The target was YhaI, an uncharacterized protein from Bacillus subtilis: MDSMDHRIERLEYYIQLLVKTVDMDRYPFYALLIDKGLSKEEGEAVMRICDELSEELATQKAQGFVTFDKLLALFAGQLNEKLDVHETIFALYEQGLYQELMEVFIDIMKHFD

The starting binder was an antibody Fv: VH: QVQLQESGPGLVKPSETLSLTCTVSGFPIEFQSGHWVRQAPGKGLEWLGVIGSNGETEYNTPFTSRLTISVDTSKNQFSLKLSSVTAADTAVYYCARRLPSGTLHWGQGTLVTVSS VL: EIVLTQSPDFQSVTPKEKVTITCRASQSVGYRLHWYQQKPDQSPKLLIKHAFLRASGIPSRFSGSGSGTDFTLTINSLEAEDAATYYCQQSYSYPLTFGQGTKLEIK

The two are predicted to dock like this:
Amino acid sequence: MDSMDHRIERLEYYIQLLVKTVDMDRYPFYALLIDKGLSKEEGEAVMRICDELSEELATQKAQGFVTFDKLLALFAGQLNEKLDVHETIFALYEQGLYQELMEVFIDIMKHFD
Amino acid sequence: QVQLQESGPGLVKPSETLSLTCTVSGFPIEFQSGHWVRQAPGKGLEWLGVIGSNGETEYNTPFTSRLTISVDTSKNQFSLKLSSVTAADTAVYYCARRLPSGTLHWGQGTLVTVSS
Amino acid sequence: EIVLTQSPDFQSVTPKEKVTITCRASQSVGYRLHWYQQKPDQSPKLLIKHAFLRASGIPSRFSGSGSGTDFTLTINSLEAEDAATYYCQQSYSYPLTFGQGTKLEIK
Repeated sequence: MDSMDHRIERLEYYIQLLVKTVDMDRYPFYALLIDKGLSKEEGEAVMRICDELSEELATQKAQGFVTFDKLLALFAGQLNEKLDVHETIFALYEQGLYQELMEVFIDIMKHFD
Repeated sequence: QVQLQESGPGLVKPSETLSLTCTVSGFPIEFQSGHWVRQAPGKGLEWLGVIGSNGETEYNTPFTSRLTISVDTSKNQFSLKLSSVTAADTAVYYCARRLPSGTLHWGQGTLVTVSS
Repeated sequence: EIVLTQSPDFQSVTPKEKVTITCRASQSVGYRLHWYQQKPDQSPKLLIKHAFLRASGIPSRFSGSGSGTDFTLTINSLEAEDAATYYCQQSYSYPLTFGQGTKLEIK
């Protein structure tokens, strides 16, 4: 029977071994979650927000919408407070996650600054 | 809060090896790349090289024969060695980590003077 | 290697005027272009990330624009504390590279 401390130490070692095989500069969203200390539940919630908004984007495009400012506002309003909205959008985009949604968000952000 | 601090001798003799260590607190360095950048007095920023989270290194072309960057994850440190130094290597040396945005989080910087 | 060329190298500027600094990349870097401010005896300070996003705590008089190869940092209504050297940096590929710097002085 392993103690909780021994199990944690073993898992940390396994993570260290795995990280040696990965260039984290290629995974800016995962790096952001680690840097900001998000839990599993918090990280999964970010992904669910993106899943839901990506489905809504597809629906609105099919309905003939051409502007999507409300989707960005919904993303910003639902995003975990540990994360900066703009930083998270670029991290997702540069990692290749939710590409269509993130391209829409970046285009909107460009016109506000 | 993550902090980076350079340490090492501030005076190095010509032809010897400049050796610096960057100590990172508040974040495990195996998840980030470690960078060295220098700035000669009155000059611009010069990127020297990187050790990636996976231990791979890349050096700026002028330094490939003289530069070694290494990491000690057990101490949360990464290090610079620049061999065969001359007065032209006198500079403020910064360590830095690459943030997820691709921007750098800089250390305080340490002046290294190369003089007899 | 991606070469970043800034313009101008130096500018002497009257307070409250608009200042424009450019950075040209030798190949496209998309939005992976960042701006730093450096004052004497200090580490570089992040101003703008991803071409146009102000870093936390940066005054609204600083703005950035551009994508691909041509980028601009603008200081609207220059203040005395903005006297510094400004650098662009790309994060598109290794080696990371910096522009040669633009020094602003106050008249």

Every structure and outcome here was computed, and no measured affinity backs any of them. Numbering runs sequentially along each chain. Binder residues carry HC or LC, for heavy or light chain, and unprefixed residues belong to the target.

The site was mostly helical. On the heavy-chain side, HC F31 lay against I15, V19 and I34, HC P100 rested on P28, A31 and L32, and CDR-H2 followed the turn around V22. The carboxylate of D25 was held by HC S33, HC R98 and LC Y94. The light chain gathered LC Y31, LC H50, LC F52 and LC L53 around F90, while LC R32 and LC H50 made polar contacts with E94.

The first mutant combined HC E30->Q, HC G52->S and HC L104->F, and was about level with the start by the score. HC Q30 settled against V19, which the glutamate had only grazed, HC S52 brushed D23 and D25, and HC position 104 made no lasting contact either way. The start remained the working design.

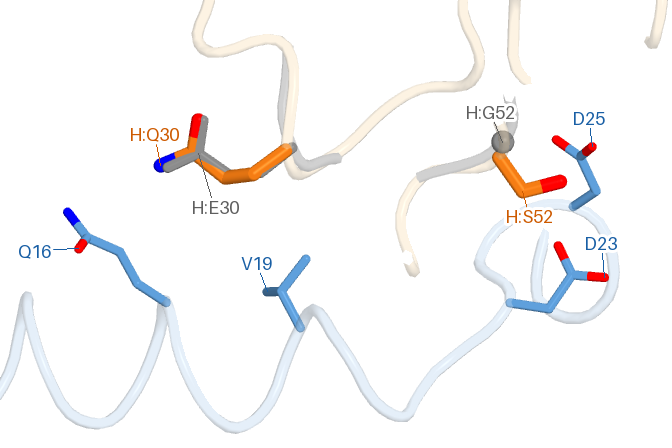
HC E30->Q and HC G52->S are shown with Q16, V19, D23 and D25, with old side chains in gray, new ones in orange and target residues in blue. Each close-up shows one of several predicted models, with close polar atoms joined by dashes; a bond that most other predictions lack is treated as absent in the text.

LC H50->W, tried alone, was inferior by the score. The histidine in CDR-L2 had both leaned on F90 and hydrogen-bonded to E94, and with tryptophan the complex could not be placed reliably. The larger ring may not have fitted between those partners.

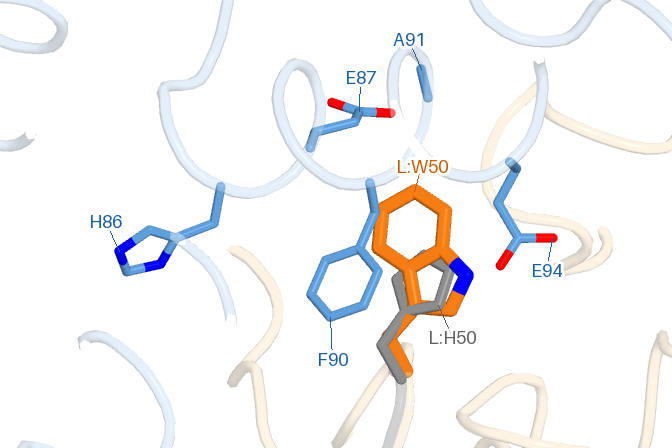
LC H50->W is shown among H86, E87, F90, A91 and E94.

HC R98->K, HC P100->K and LC R54->N together were probably inferior. In CDR-H3, HC K98 kept the salt bridge to D25 without the arginine's packing, and HC K100 traded contact with P28 and A31 for salt bridges to D35 and E87. LC N54 gave up a bridge to D113. The binder also shifted, and HC F31 left I15 and V19, so the new charge pairs may have come at the expense of nonpolar fit.

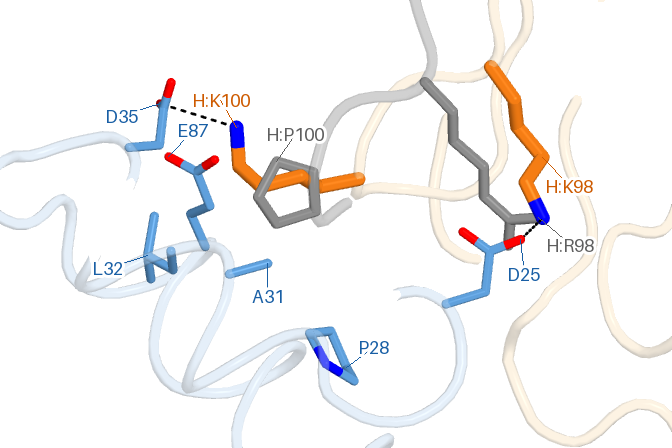
HC P100->K and HC R98->K appear with D25, P28, A31, L32, D35 and E87.

A mutant carrying HC P100->F, LC R32->H and LC H50->V came out inferior by the score. It replaced the proline lying on P28, A31 and L32 along with both partners of E94. No dependable arrangement of the complex emerged, and the loss could not be assigned to any one mutation.

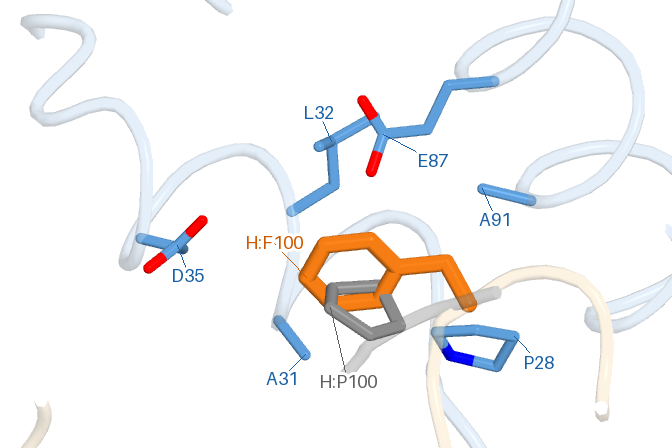
HC P100->F is drawn beside P28, A31, L32, D35, E87 and A91.

With HC F27->R, HC N54->Y and LC Y31->W, the score was essentially unchanged. HC R27 lost the phenylalanine's contact with I34 but formed a salt bridge and a backbone hydrogen bond with D35. HC Y54 lay on Q16 and V19 instead of K20 and V22, and LC W31 spread onto Y93 and E94 while losing the hydrogen bond to K110. Elsewhere, HC F31 came off I15 and V19, and HC S33 released D25. Gains and losses seemingly cancelled, and nothing was kept.

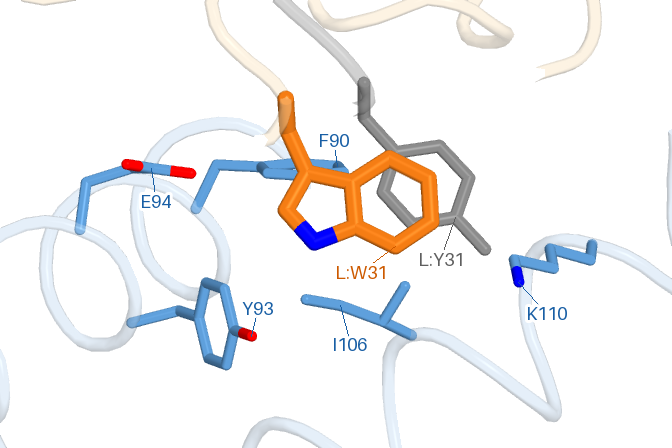
LC Y31->W is shown with F90, Y93, E94, I106 and K110.

HC S53->H, HC N54->M and LC Y31->L made a far inferior mutant. The small HC S53 had hydrogen-bonded to the backbone of V22 and M24, HC N54 had touched K20 and V22, and LC Y31 had combined packing on F90 and I106 with a hydrogen bond to K110. Disrupting those bonds was a plausible cause, but the modelled complex was too uncertain to confirm it.

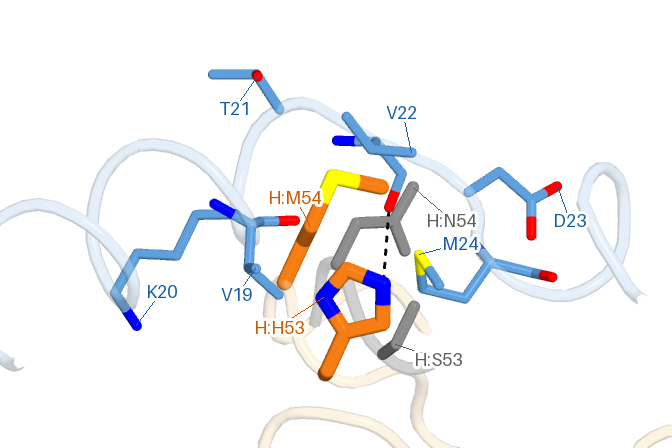
HC S53->H and HC N54->M appear along the target stretch from V19 to M24.

The single mutation LC R32->D proved inferior by the score. In CDR-L1, the arginine had lain against E94 and formed a salt bridge with it, whereas the aspartate put two negative charges together. That repulsion probably unsettled the wider interface, since HC F31 and HC P100 also lost some packing.

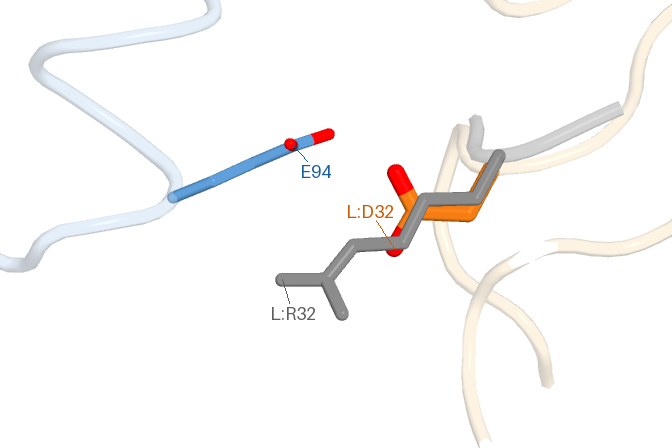
LC R32->D is shown next to E94.

The combination of HC E30->I, HC Q32->R and LC R54->L was superior by the score. In CDR-H1, HC Q32 had made no lasting contact, but HC R32 formed a salt bridge with D35, lay against A31 and hydrogen-bonded to its backbone. Arginine has the reach and the donors to do all of this at once, which made it the likeliest contributor, though it was not tested alone. HC I30 only skimmed Q16 and V19, as the glutamate had, LC L54 lost the bridge to D113, and HC S53 let go of M24. All three mutations entered the working design.

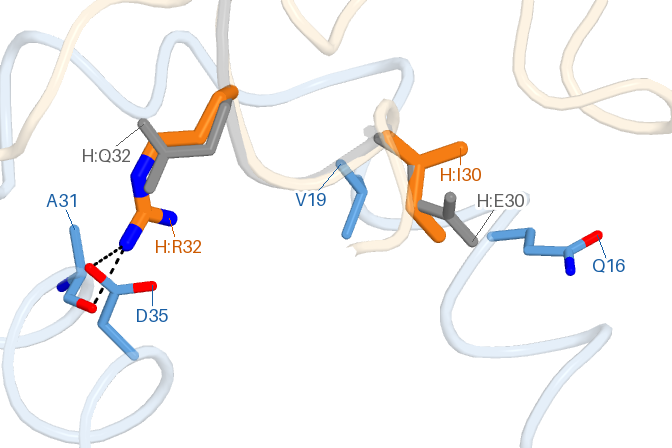
HC Q32->R and HC E30->I are drawn with Q16, V19, A31 and D35.

On that background, HC G52->S, HC G55->E and LC L53->T gave a superior mutant. Neither CDR-H2 glycine had engaged the target, but HC S52 now brushed D23 and HC E55 paired with K20. LC T53 gave up the leucine's contact with F90 and added a hydrogen bond to H86, which a purely nonpolar side chain cannot offer. HC S53 also regained M24. Several of these changes could have helped, and this mutant became the working design.

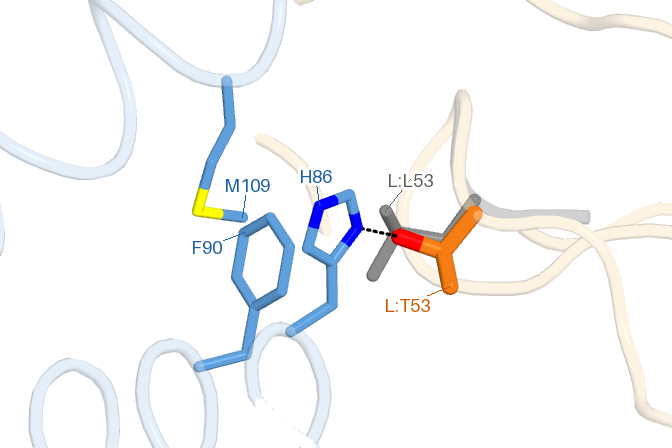
LC L53->T is shown with H86, F90 and M109.

Next came HC R32->Q, LC R32->E and LC T53->L, which together were far inferior by the score. HC Q32 scarcely reached D35, LC E32 put a like charge beside E94 in place of a salt bridge, and LC L53 exchanged the hydrogen bond to H86 for packing on F90 and M109. HC R98 lost its bridge to D25 as well. The extra nonpolar contact apparently could not make up for the broken charge pairs.

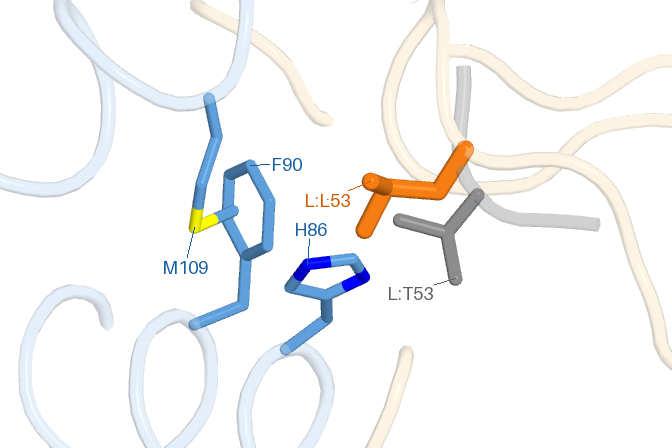
LC T53->L appears beside H86, F90 and M109.

HC I30->Y, HC N54->L and LC H50->R yielded a mutant greatly inferior to the working design. HC Y30 touched Q16 as the isoleucine had. HC L54 extended its contacts to T21 and D23, but neighboring HC S53 lost M24. LC R50 stayed on F90 and reached E87, yet lost the histidine's hold on E94 despite its positive charge. Either lost hydrogen bond may have mattered.

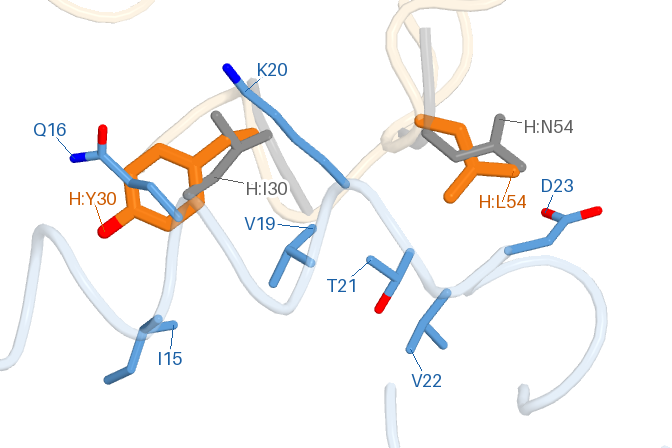
HC N54->L and HC I30->Y are shown with I15, Q16 and the stretch from V19 to D23.

By itself, HC I30->Q was superior by the score and was carried into the working design. The isoleucine had by then been resting on Q16, whereas the glutamine only grazed Q16 and V19, and HC F27 and HC P100 both lost contact with D35. The contacts did not explain the gain.

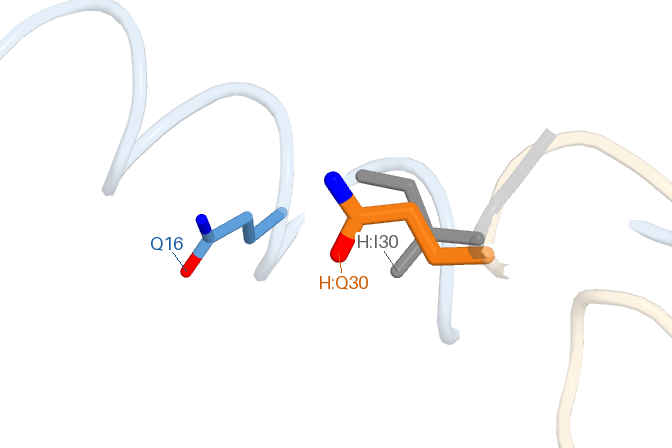
HC I30->Q is drawn next to Q16.

The mutant with HC Q30->S, HC S33->Y and LC F52->K was far inferior, and gave no trustworthy placement on the target. HC Q30 had made only light contact, but HC S33 had hydrogen-bonded to D25, and LC F52 had covered H86, F90, M109 and K110. Tyrosine may have crowded D25, and lysine would have brought charge to a largely nonpolar patch beside K110, though these effects were not separated.

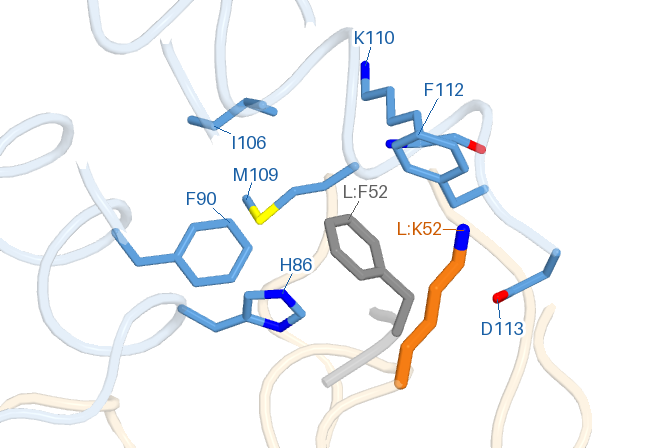
LC F52->K is shown among H86, F90, I106, M109, K110, F112 and D113.

The lone reversion LC T53->L was slightly inferior by the score. Leucine touched both H86 and F90 but could not keep the hydrogen bond to H86. This isolated a small advantage for threonine, presumably from its hydroxyl, and LC T53 stayed.

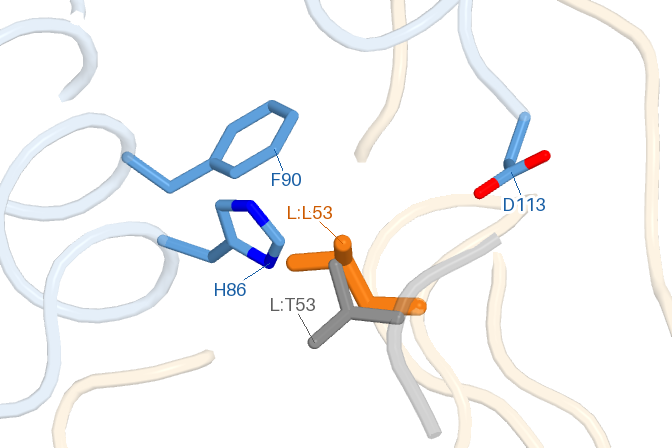
LC T53->L is drawn with H86, F90 and D113.

Combining HC Q30->S, HC E55->W and HC P100->W left the design inferior by a wide margin. HC S30 remained peripheral, and HC W55 lay on K20, which the glutamate by then hardly reached. HC W100 kept the proline's contact with P28, lost A31 and stretched across L32, E87, F90 and A91. Meanwhile HC S33 lost its hydrogen bond to D25, and LC H50 its packing on E94. The added bulk seemed to buy surface at the cost of existing contacts.

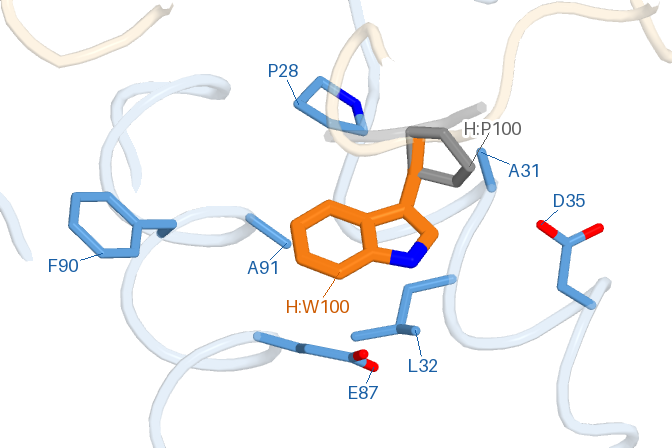
HC P100->W appears with P28, A31, L32, D35, E87, F90 and A91.

HC R98->N on its own was inferior by the score. Asparagine still hydrogen-bonded to D25, but the arginine's salt bridge and packing were gone, and HC R32 no longer lay against A31. A short, neutral donor appeared to be a poor substitute at this carboxylate.

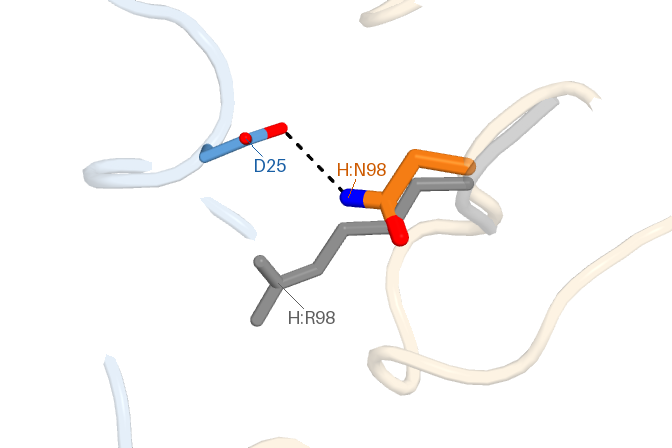
HC R98->N is shown beside D25.

The best design overall was the working design reached with HC I30->Q. Relative to the start it carried HC E30->Q, HC Q32->R, HC G52->S, HC G55->E, LC L53->T and LC R54->L. It was far superior to the start by the score, and its interface was predicted with confidence.

Its sequence was: VH: QVQLQESGPGLVKPSETLSLTCTVSGFPIQFRSGHWVRQAPGKGLEWLGVISSNEETEYNTPFTSRLTISVDTSKNQFSLKLSSVTAADTAVYYCARRLPSGTLHWGQGTLVTVSS VL: EIVLTQSPDFQSVTPKEKVTITCRASQSVGYRLHWYQQKPDQSPKLLIKHAFTLASGIPSRFSGSGSGTDFTLTINSLEAEDAATYYCQQSYSYPLTFGQGTKLEIK

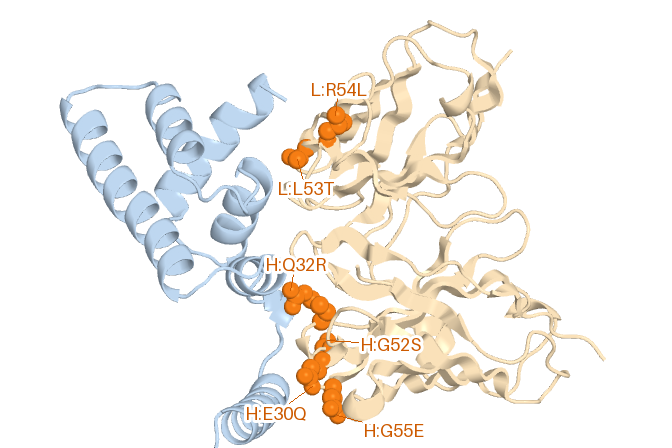
The whole final complex is shown with the target in pale blue, the binder in pale orange and the side chains that differ from the start as orange spheres.

The predictions favored a binder that met the target's acidic residues with arginines: HC R98 at D25, LC R32 at E94 and HC R32 at D35. Single mutations supported the first two, while the third rested on combined changes. Around them, the favored side chains were compact and polar, with HC S33 at D25, HC S53 and HC N54 along the V22 turn, LC H50 at E94 and, by a small margin, LC T53 at H86. Packing came from HC F31 on I15 and V19, HC P100 on P28 and A31, and the aromatic LC Y31 and LC F52 around F90. At the edge, glutamine was preferred to isoleucine at HC position 30, and the salt bridge to D113 could be spared.

The predictions disfavored an acidic residue facing E94, asparagine in place of HC R98, and tryptophan in place of LC H50. Mutants that enlarged HC S33, HC S53 or HC P100 also tended to fare badly, though always alongside other mutations. On this surface, extra modelled contact was generally a poor trade for the charge pairs and hydrogen bonds already in place.